# Designing a minibinder for a nuclear transport factor 2 family protein

The target is a nuclear transport factor 2 family protein from Burkholderiaceae.

Target sequence: MSENVIFVGEDYPAVRRTVEQYVRGLEAADFDMVANCFTADAFYSHGAYDPNLSTTRAEVIGRDNLLDMLKSKRRSRTWVHELQSFTVADGRCYLEGVLRETADGPLVASYVGCGSFDESGKLTRWVAYSSRPPVGAALEAS

Starting binder sequence: MSREEKERRLAMFLSFLKQIVESGNYEDAKFALKVFGKVMGKPSEIADRIDEFVEEARKSDEFKEELAEIFLSD

Predicted starting complex, target first:
């Protein structure tokens, strides 16, 4: 996690732990860990798996369908999430960050995530967006 | 935050705000702009104009210059 993460809004440790678990599960390709971040009926959406071939978003309803989608479609990667800001307020959360090919390696993407959560801190909704190449790539490559 | 870092973060935000709006997720867009205002230290400058900017982002790219003027001002 970046030393320069900007935290805004309410202090809600359960949601922070859930989002950290989500990121950790993705990085380890532990898709059960990822799915367990979500409620049984959660809505999950992210950009197309290959935006050069299709702009159709990958969307599912339900934790079990999310798990099936991840296992069948998500390629294993060594990419490292580097969060830049995280906010919790009004039952919603929002994060911004970048992806690196490896720790201390070159930037490969930018991402944001928009979420909602229940009283236990599990995600009821997660809608993510990414950009490849990363937007603002000159932030540290130049 | 330096001017250069503000510009980089703004470029990222403007691109993603457009993507969020193009996906039809207007409430996410409103929340993201409110949050970004706080991140950039200008929450009051955009508080009464959030709906306006999201609607502008739906229609065109003209919101980008105006938000840049707000967020990059001293």
């Amino acid at each position: 996690m970046s030393e320069n993460v900007i935290f805004v809004g309410e202090d809600y440790p359960a949601v922070r732990r859930t989002v950290e678990q989500y990121v950790r599960g993705l990085e380890a390709a532990d898709f059960d860990m990822v799915a367990n971040c979500f409620t049984a009926d959660a809505f999950y959406s992210h950009g197309a798996y290959d935006p050069n071939l299709s702009t159709t978003r990958a969307e599912v309803i339900g934790r079990d369908n999310l798990l099936d989608m991840l296992k069948s479609k998500r390629r294993s990667r060594t990419w490292v999430h580097e969060l830049q800001s995280f906010t919790v307020a009004d039952g919603r959360c929002y994060l911004e960050g970048v992806l690196r090919e490896t720790a201390d390696g070159p930037l490969v993407a930018s991402y944001v995530g928009c979420g909602s959560f229940d009283e236990s801190g599990k995600l009821t909704r997660w809608v993510a967006y990414s950009s490849r190449p990363p937007v603002g790539a000159a932030l540290e490559a130049s | 935050m330096s001017r250069e870092e503000k510009e980089r973060r703004l470029a990222m935000f403007l691109s993603f705000l457009k993507q969020i709006v193009e996906s039809g997720n207007y409430e996410d867009a409103k929340f993201a702009l409110k949050v970004f205002g706080k991140v950039m230290g200008k929450p009051s400058e955009i508080a009464d104009r959030i709906d306006e900017f999201v609607e502008e982002a739906r229609k065109s790219d003209e919101f980008k210059e105006e938000l840049a003027e707000i967020f990059l001002s001293d």

None of these binders has been made or assayed; all structures and binding effects are computed predictions.

## The first helix and the target's sheet

The first candidate carries R8W and F16R, and predicted binding stays about level. The binder's Phe16 lies on the target's strands, against Ser110, Tyr111, Val112, Tyr129, Ser130 and Ser131. Arginine still packs on Val112, and forms a salt bridge with target Glu96 and hydrogen bonds to the backbone of Gly97 and Tyr111. These bonds may repay the lost aromatic packing, although the binder's new Trp8, which reaches target Leu107, could also compensate. The starting design remains the baseline, the design to which the next edit is applied.

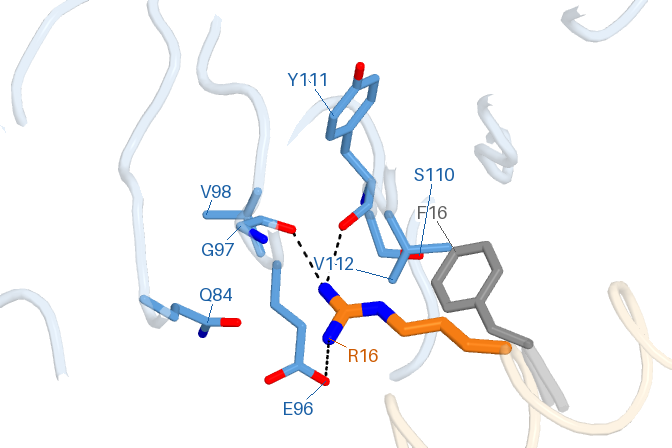
F16R near target Glu96, Gly97, Tyr111 and Val112, with the old side chain in gray, the new one in orange and target residues in blue. Here and below, any dashes link polar atoms that lie close in one sampled model; the text counts only contacts that most of the models share.

If the binder acquires S15H, the complex is predicted to be more stable. Serine at this position touches only target Val135, in a loop. The larger histidine keeps that contact and extends to Ser131 on a strand, so the gain plausibly comes from covering more surface where loop and sheet meet. S15H enters the baseline.

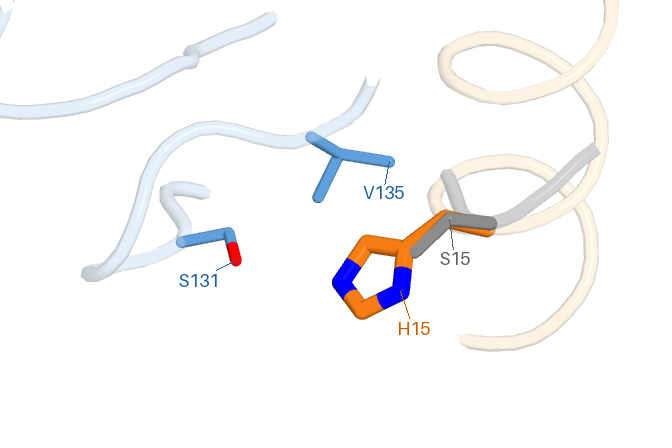
S15H beside target Ser131 and Val135.

## Both helices against the strands and loops

Next come F36N and V39Y, both in the second helix: predicted binding worsens greatly. In the baseline, binder Phe36 only grazes target Glu96, as binder Val39 does target Val8. The candidate cannot be placed reliably on the target, so no new contacts explain the result. Losing a hydrophobic ring or adding a bulky one might disturb the binder's own packing. Neither edit is kept.

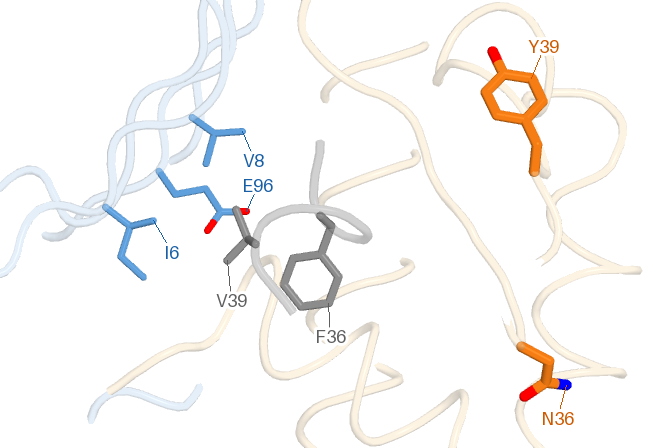
F36N and V39Y laid onto the baseline's pose, near target Ile6, Val8 and Glu96.

Following H15N, the binder is expected to bind about as strongly as before. Asparagine retains target Val135 but no longer reaches Ser131, while binder Gln19 gains a hydrogen bond to the backbone of target Ser130. The new bond may offset the lost packing. His15 stays in the baseline.

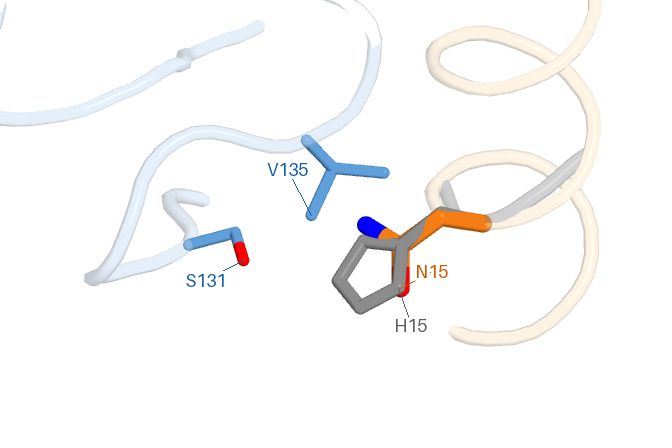
H15N with target Ser131 and Val135.

Relative to the baseline, R8V with F31A makes the predicted interaction weaker. The binder's Phe31 spreads across target Ala89, Arg92, Cys93 and Tyr94, whereas alanine reaches only Arg92. At binder position 8, valine exchanges a loop contact with target Ala137 for Gly136 and Ala138. Removal of the ring is the likelier cause, though the pairing prevents a firm assignment. Both edits are discarded.

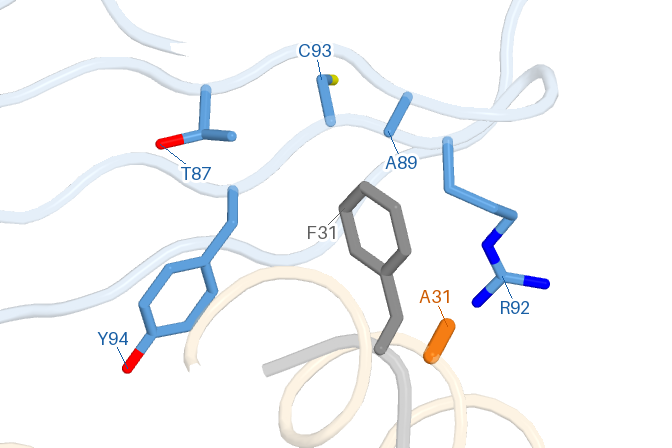
F31A facing target Ala89, Arg92, Cys93 and Tyr94.

For R8N with A11Y, predicted binding stays put. Binder position 8 shifts from target Ala137 to the adjacent Ala138. Binder Ala11 merely brushes target Val135 and Gly136, and tyrosine, for all its size, only brushes Gly136. A larger side chain does not necessarily find more surface to pack against. The baseline is unchanged.

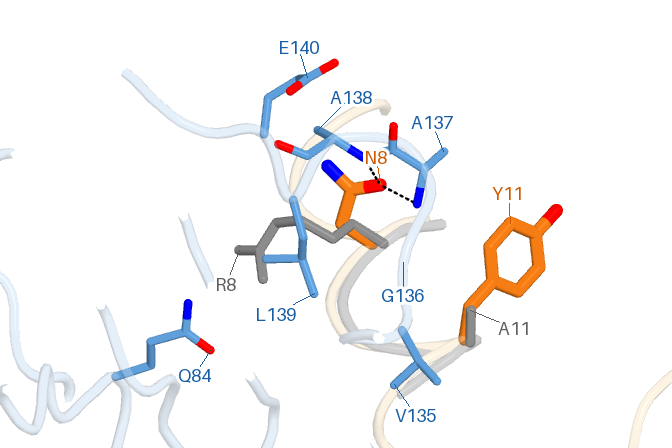
R8N and A11Y along the target loop from Val135 to Glu140.

Should the binder acquire I20V, the complex is expected to be less stable. Both side chains rest on target Tyr129, and binder Met12 even gains contacts with target Ser110 and Val135, so the contacts alone do not explain the loss. Valine is one carbon smaller and may fill the space beside the tyrosine ring less snugly. The binder keeps Ile20.

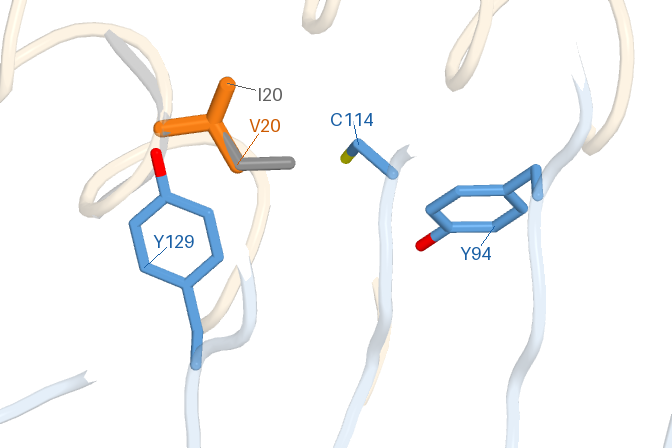
I20V among target Tyr94, Cys114 and Tyr129.

The next pair is R9Y and V39I: predicted binding improves. Binder Arg9 makes only glancing contact with the target, but tyrosine lies against target Glu96 and hydrogen-bonds to it. At binder position 39, isoleucine settles against target Val8, which valine scarcely reaches. Elsewhere, binder His15 gains a hydrogen bond to target Ser131, and binder Lys34 loses its salt bridge with target Asp90. Each edit turns a marginal contact into a closer one, so either or both may be responsible. Both join the baseline.

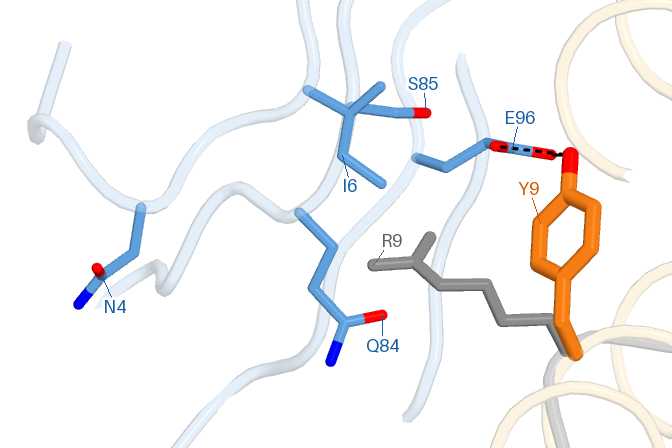
R9Y near target Ile6, Gln84, Ser85 and Glu96.

## The edge near target Val8

After K38M and E56L, the binder is predicted to hold the target about as strongly as before. Methionine at binder position 38 touches target Val8 as lysine does, and the salt bridge between binder Lys34 and target Asp90 returns. Position 56, in the binder's third helix, has no lasting contact with the target as either residue. Neither edit is adopted.

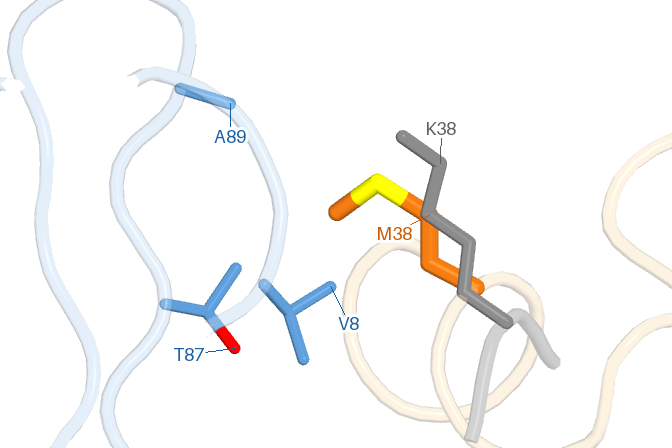
K38M, from the candidate that also carries E56L, near target Val8, Thr87 and Ala89.

Compared with the baseline, K38M alone makes the modelled interaction neither stronger nor weaker. The contact with target Val8 persists and the bridge to Asp90 again returns, while binder Ser23 loses its packing against target Tyr129. Lysine's hydrocarbon stem probably already supplies what methionine offers, and the matching outcomes suggest that E56L has little effect. The binder retains Lys38.

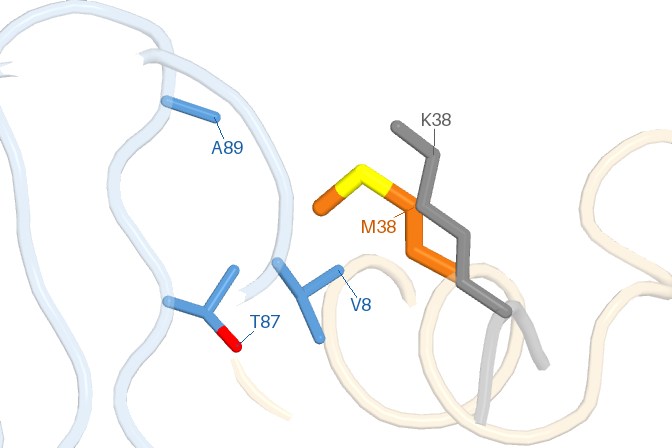
K38M alone, with target Val8, Thr87 and Ala89.

## The sheet around target Tyr94 and Tyr129, and its margins

With A11L and A32T, predicted binding goes down. Binder Leu11 reaches target Leu139, and binder Thr32 lies against target Tyr94 as alanine does. The binder's Tyr9 and Met12 also gain contacts, so no lost contact accounts for the decline. One possibility is that threonine, branched, polar and less suited to a helix, fits poorly against the tyrosine, but its effect is not isolated. The pair is set aside.

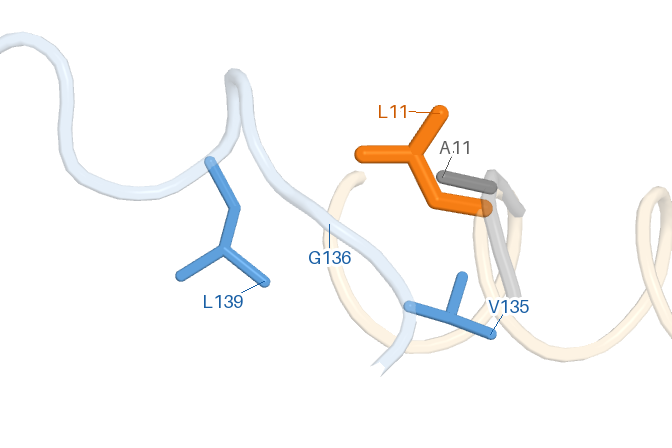
A11L beside target Val135, Gly136 and Leu139.

If the binder takes on F16M, the modelled complex becomes less stable. Methionine keeps target Val112, Tyr129 and Ser130 but gives up Ser110, Tyr111 and Ser131. Hydrophobic character alone appears insufficient: the flexible chain covers less of the sheet than the flat ring, and has none of the polar bonds that arginine forms here. Phe16 remains in the baseline.

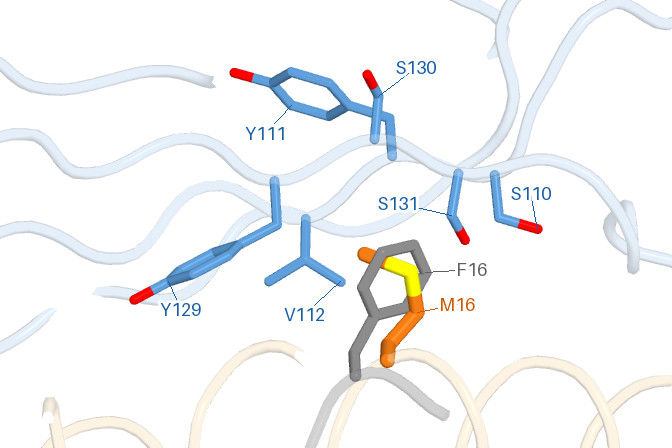
F16M over target Ser110 to Val112 and Tyr129 to Ser131.

Consider next V35A: predicted binding improves. Alanine touches the same target residues as valine, Thr87 and Tyr94, but the surroundings rearrange. Binder Phe13 now meets target Tyr94, binder Tyr9 reaches target Ile6, and binder Ile39 moves from target Val8 to Ser85. The hydrogen bond from binder His15 to target Ser131 disappears. The smaller side chain may let the helices seat more closely on the sheet, and alanine also favors helical structure. V35A is carried forward.

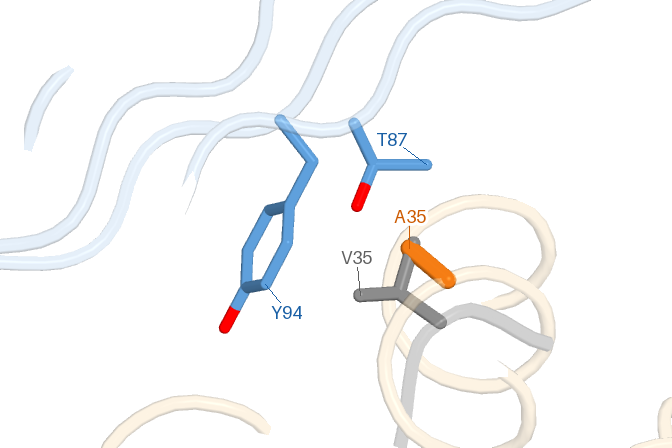
V35A against target Thr87 and Tyr94.

Following E5K, the binder is predicted to bind much as before. Neither residue at binder position 5 engages the target consistently, which probably explains why reversing the charge matters so little. Target Ile6 simply changes partners, from binder Tyr9 to Ile39. The edit is not retained.

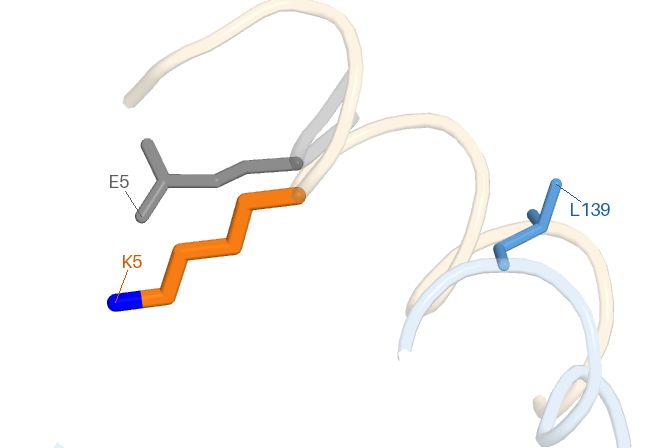
E5K with target Leu139.

Against the baseline, F16Q makes the computed interaction weaker. Glutamine hydrogen-bonds to the backbone of target Ser110 and still touches Val112 and Tyr129, but loses Tyr111, Ser130 and Ser131. Binder Phe13 also parts from target Tyr94. A neutral hydrogen bond apparently cannot repay the ring's broad packing, and the baseline stands.

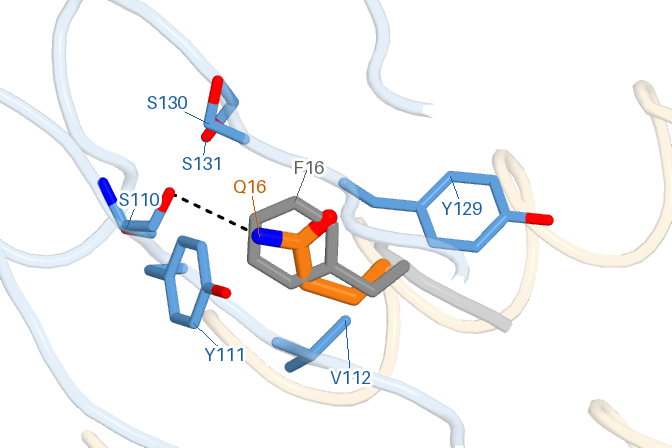
F16Q near target Ser110, Val112 and Tyr129.

For F16D with A32L, predicted binding goes down sharply. Of the ring's partners on the target, aspartate retains only Val112. It also brings a negative charge to a position from which arginine can reach target Glu96, so repulsion may add to the cost of burying a charge. Binder Leu32 stays on target Tyr94, but binder Phe13 and Ala35 lose that residue, as though the leucine props them away. Either edit could contribute, and both are dropped.

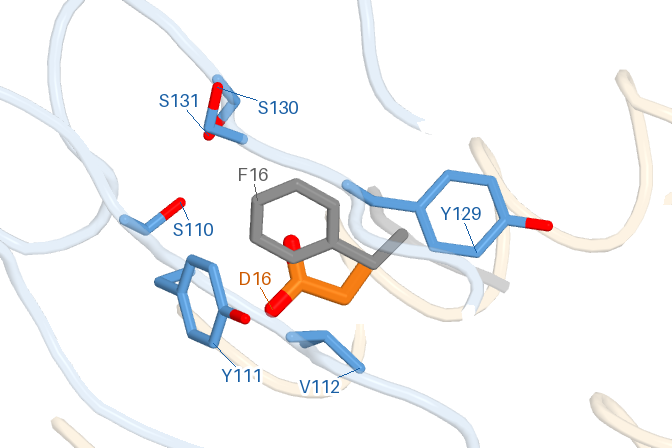
F16D over the target strands bearing Val112 and Tyr129.

Assuming the binder acquires D28G, the complex is predicted to be about as stable as before. Binder Asp28 forms salt bridges with target Arg92 and Arg125 and lies against Cys114, whereas glycine only skims Arg92 and Cys114. Binder Asn25 also loses its hydrogen bond to target Arg125. The contacts do not explain this tolerance, though exposed salt bridges often yield little net energy because water solvates the separate charges well. The baseline keeps Asp28.

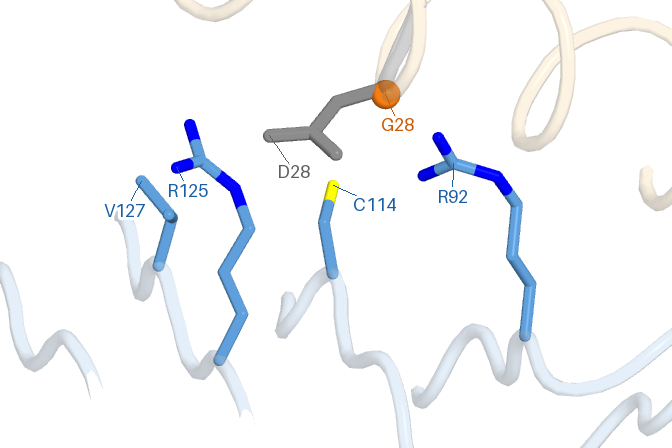
D28G near target Arg92, Cys114, Arg125 and Val127.

## The whole interface

The best design combines R9Y, S15H, V35A and V39I, and its predicted binding is far better than that of the starting design.

Final binder sequence: MSREEKERYLAMFLHFLKQIVESGNYEDAKFALKAFGKIMGKPSEIADRIDEFVEEARKSDEFKEELAEIFLSD

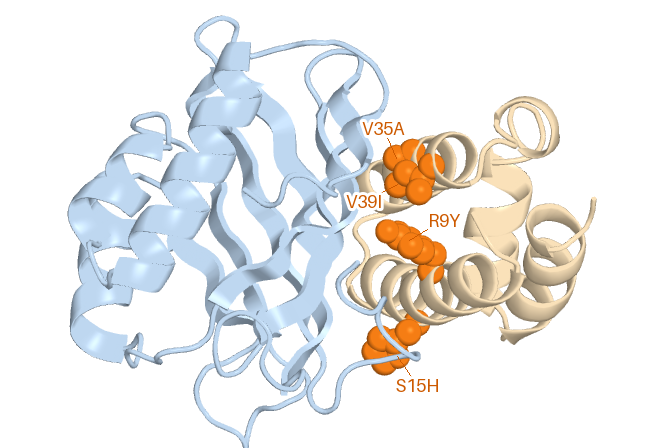
The final complex, with the target in pale blue, the binder in pale orange and the side chains changed by R9Y, S15H, V35A and V39I as orange spheres.

The predictions favor a binder that lays broad hydrophobic side chains across the target's sheet. Binder Phe16 covers the strands bearing target Val112 and Tyr129, binder Ile20 sits beside that tyrosine, and binder Phe31 spans the target's surface from Thr87 to Tyr94. Single edits support the binder's Phe16 and Ile20, while the case for Phe31 rests on a paired edit. Where the second helix faces target Tyr94, small residues are favored: alanine at binder position 35 and, less certainly, at 32.

Around this center, the predictions favor histidine over serine at binder position 15, with asparagine about as good, and Tyr9 together with Ile39. In the final model, binder Tyr9 rests on target Ile6 and Gln84, and binder Ile39 on target Ser85 and Tyr94, so their value may lie in added packing more than in any one bond. The edits tried at binder positions 5, 28, 38 and 56 make little predicted difference.

The binder edits to avoid, by these predictions, are methionine or glutamine at position 16, valine at 20, and the pairs R8V with F31A and A11L with A32T. Most strongly disfavored are F16D with A32L, which puts an acid and extra bulk against the sheet, and F36N with V39Y, which suggests that even residues with little target contact cannot be changed freely.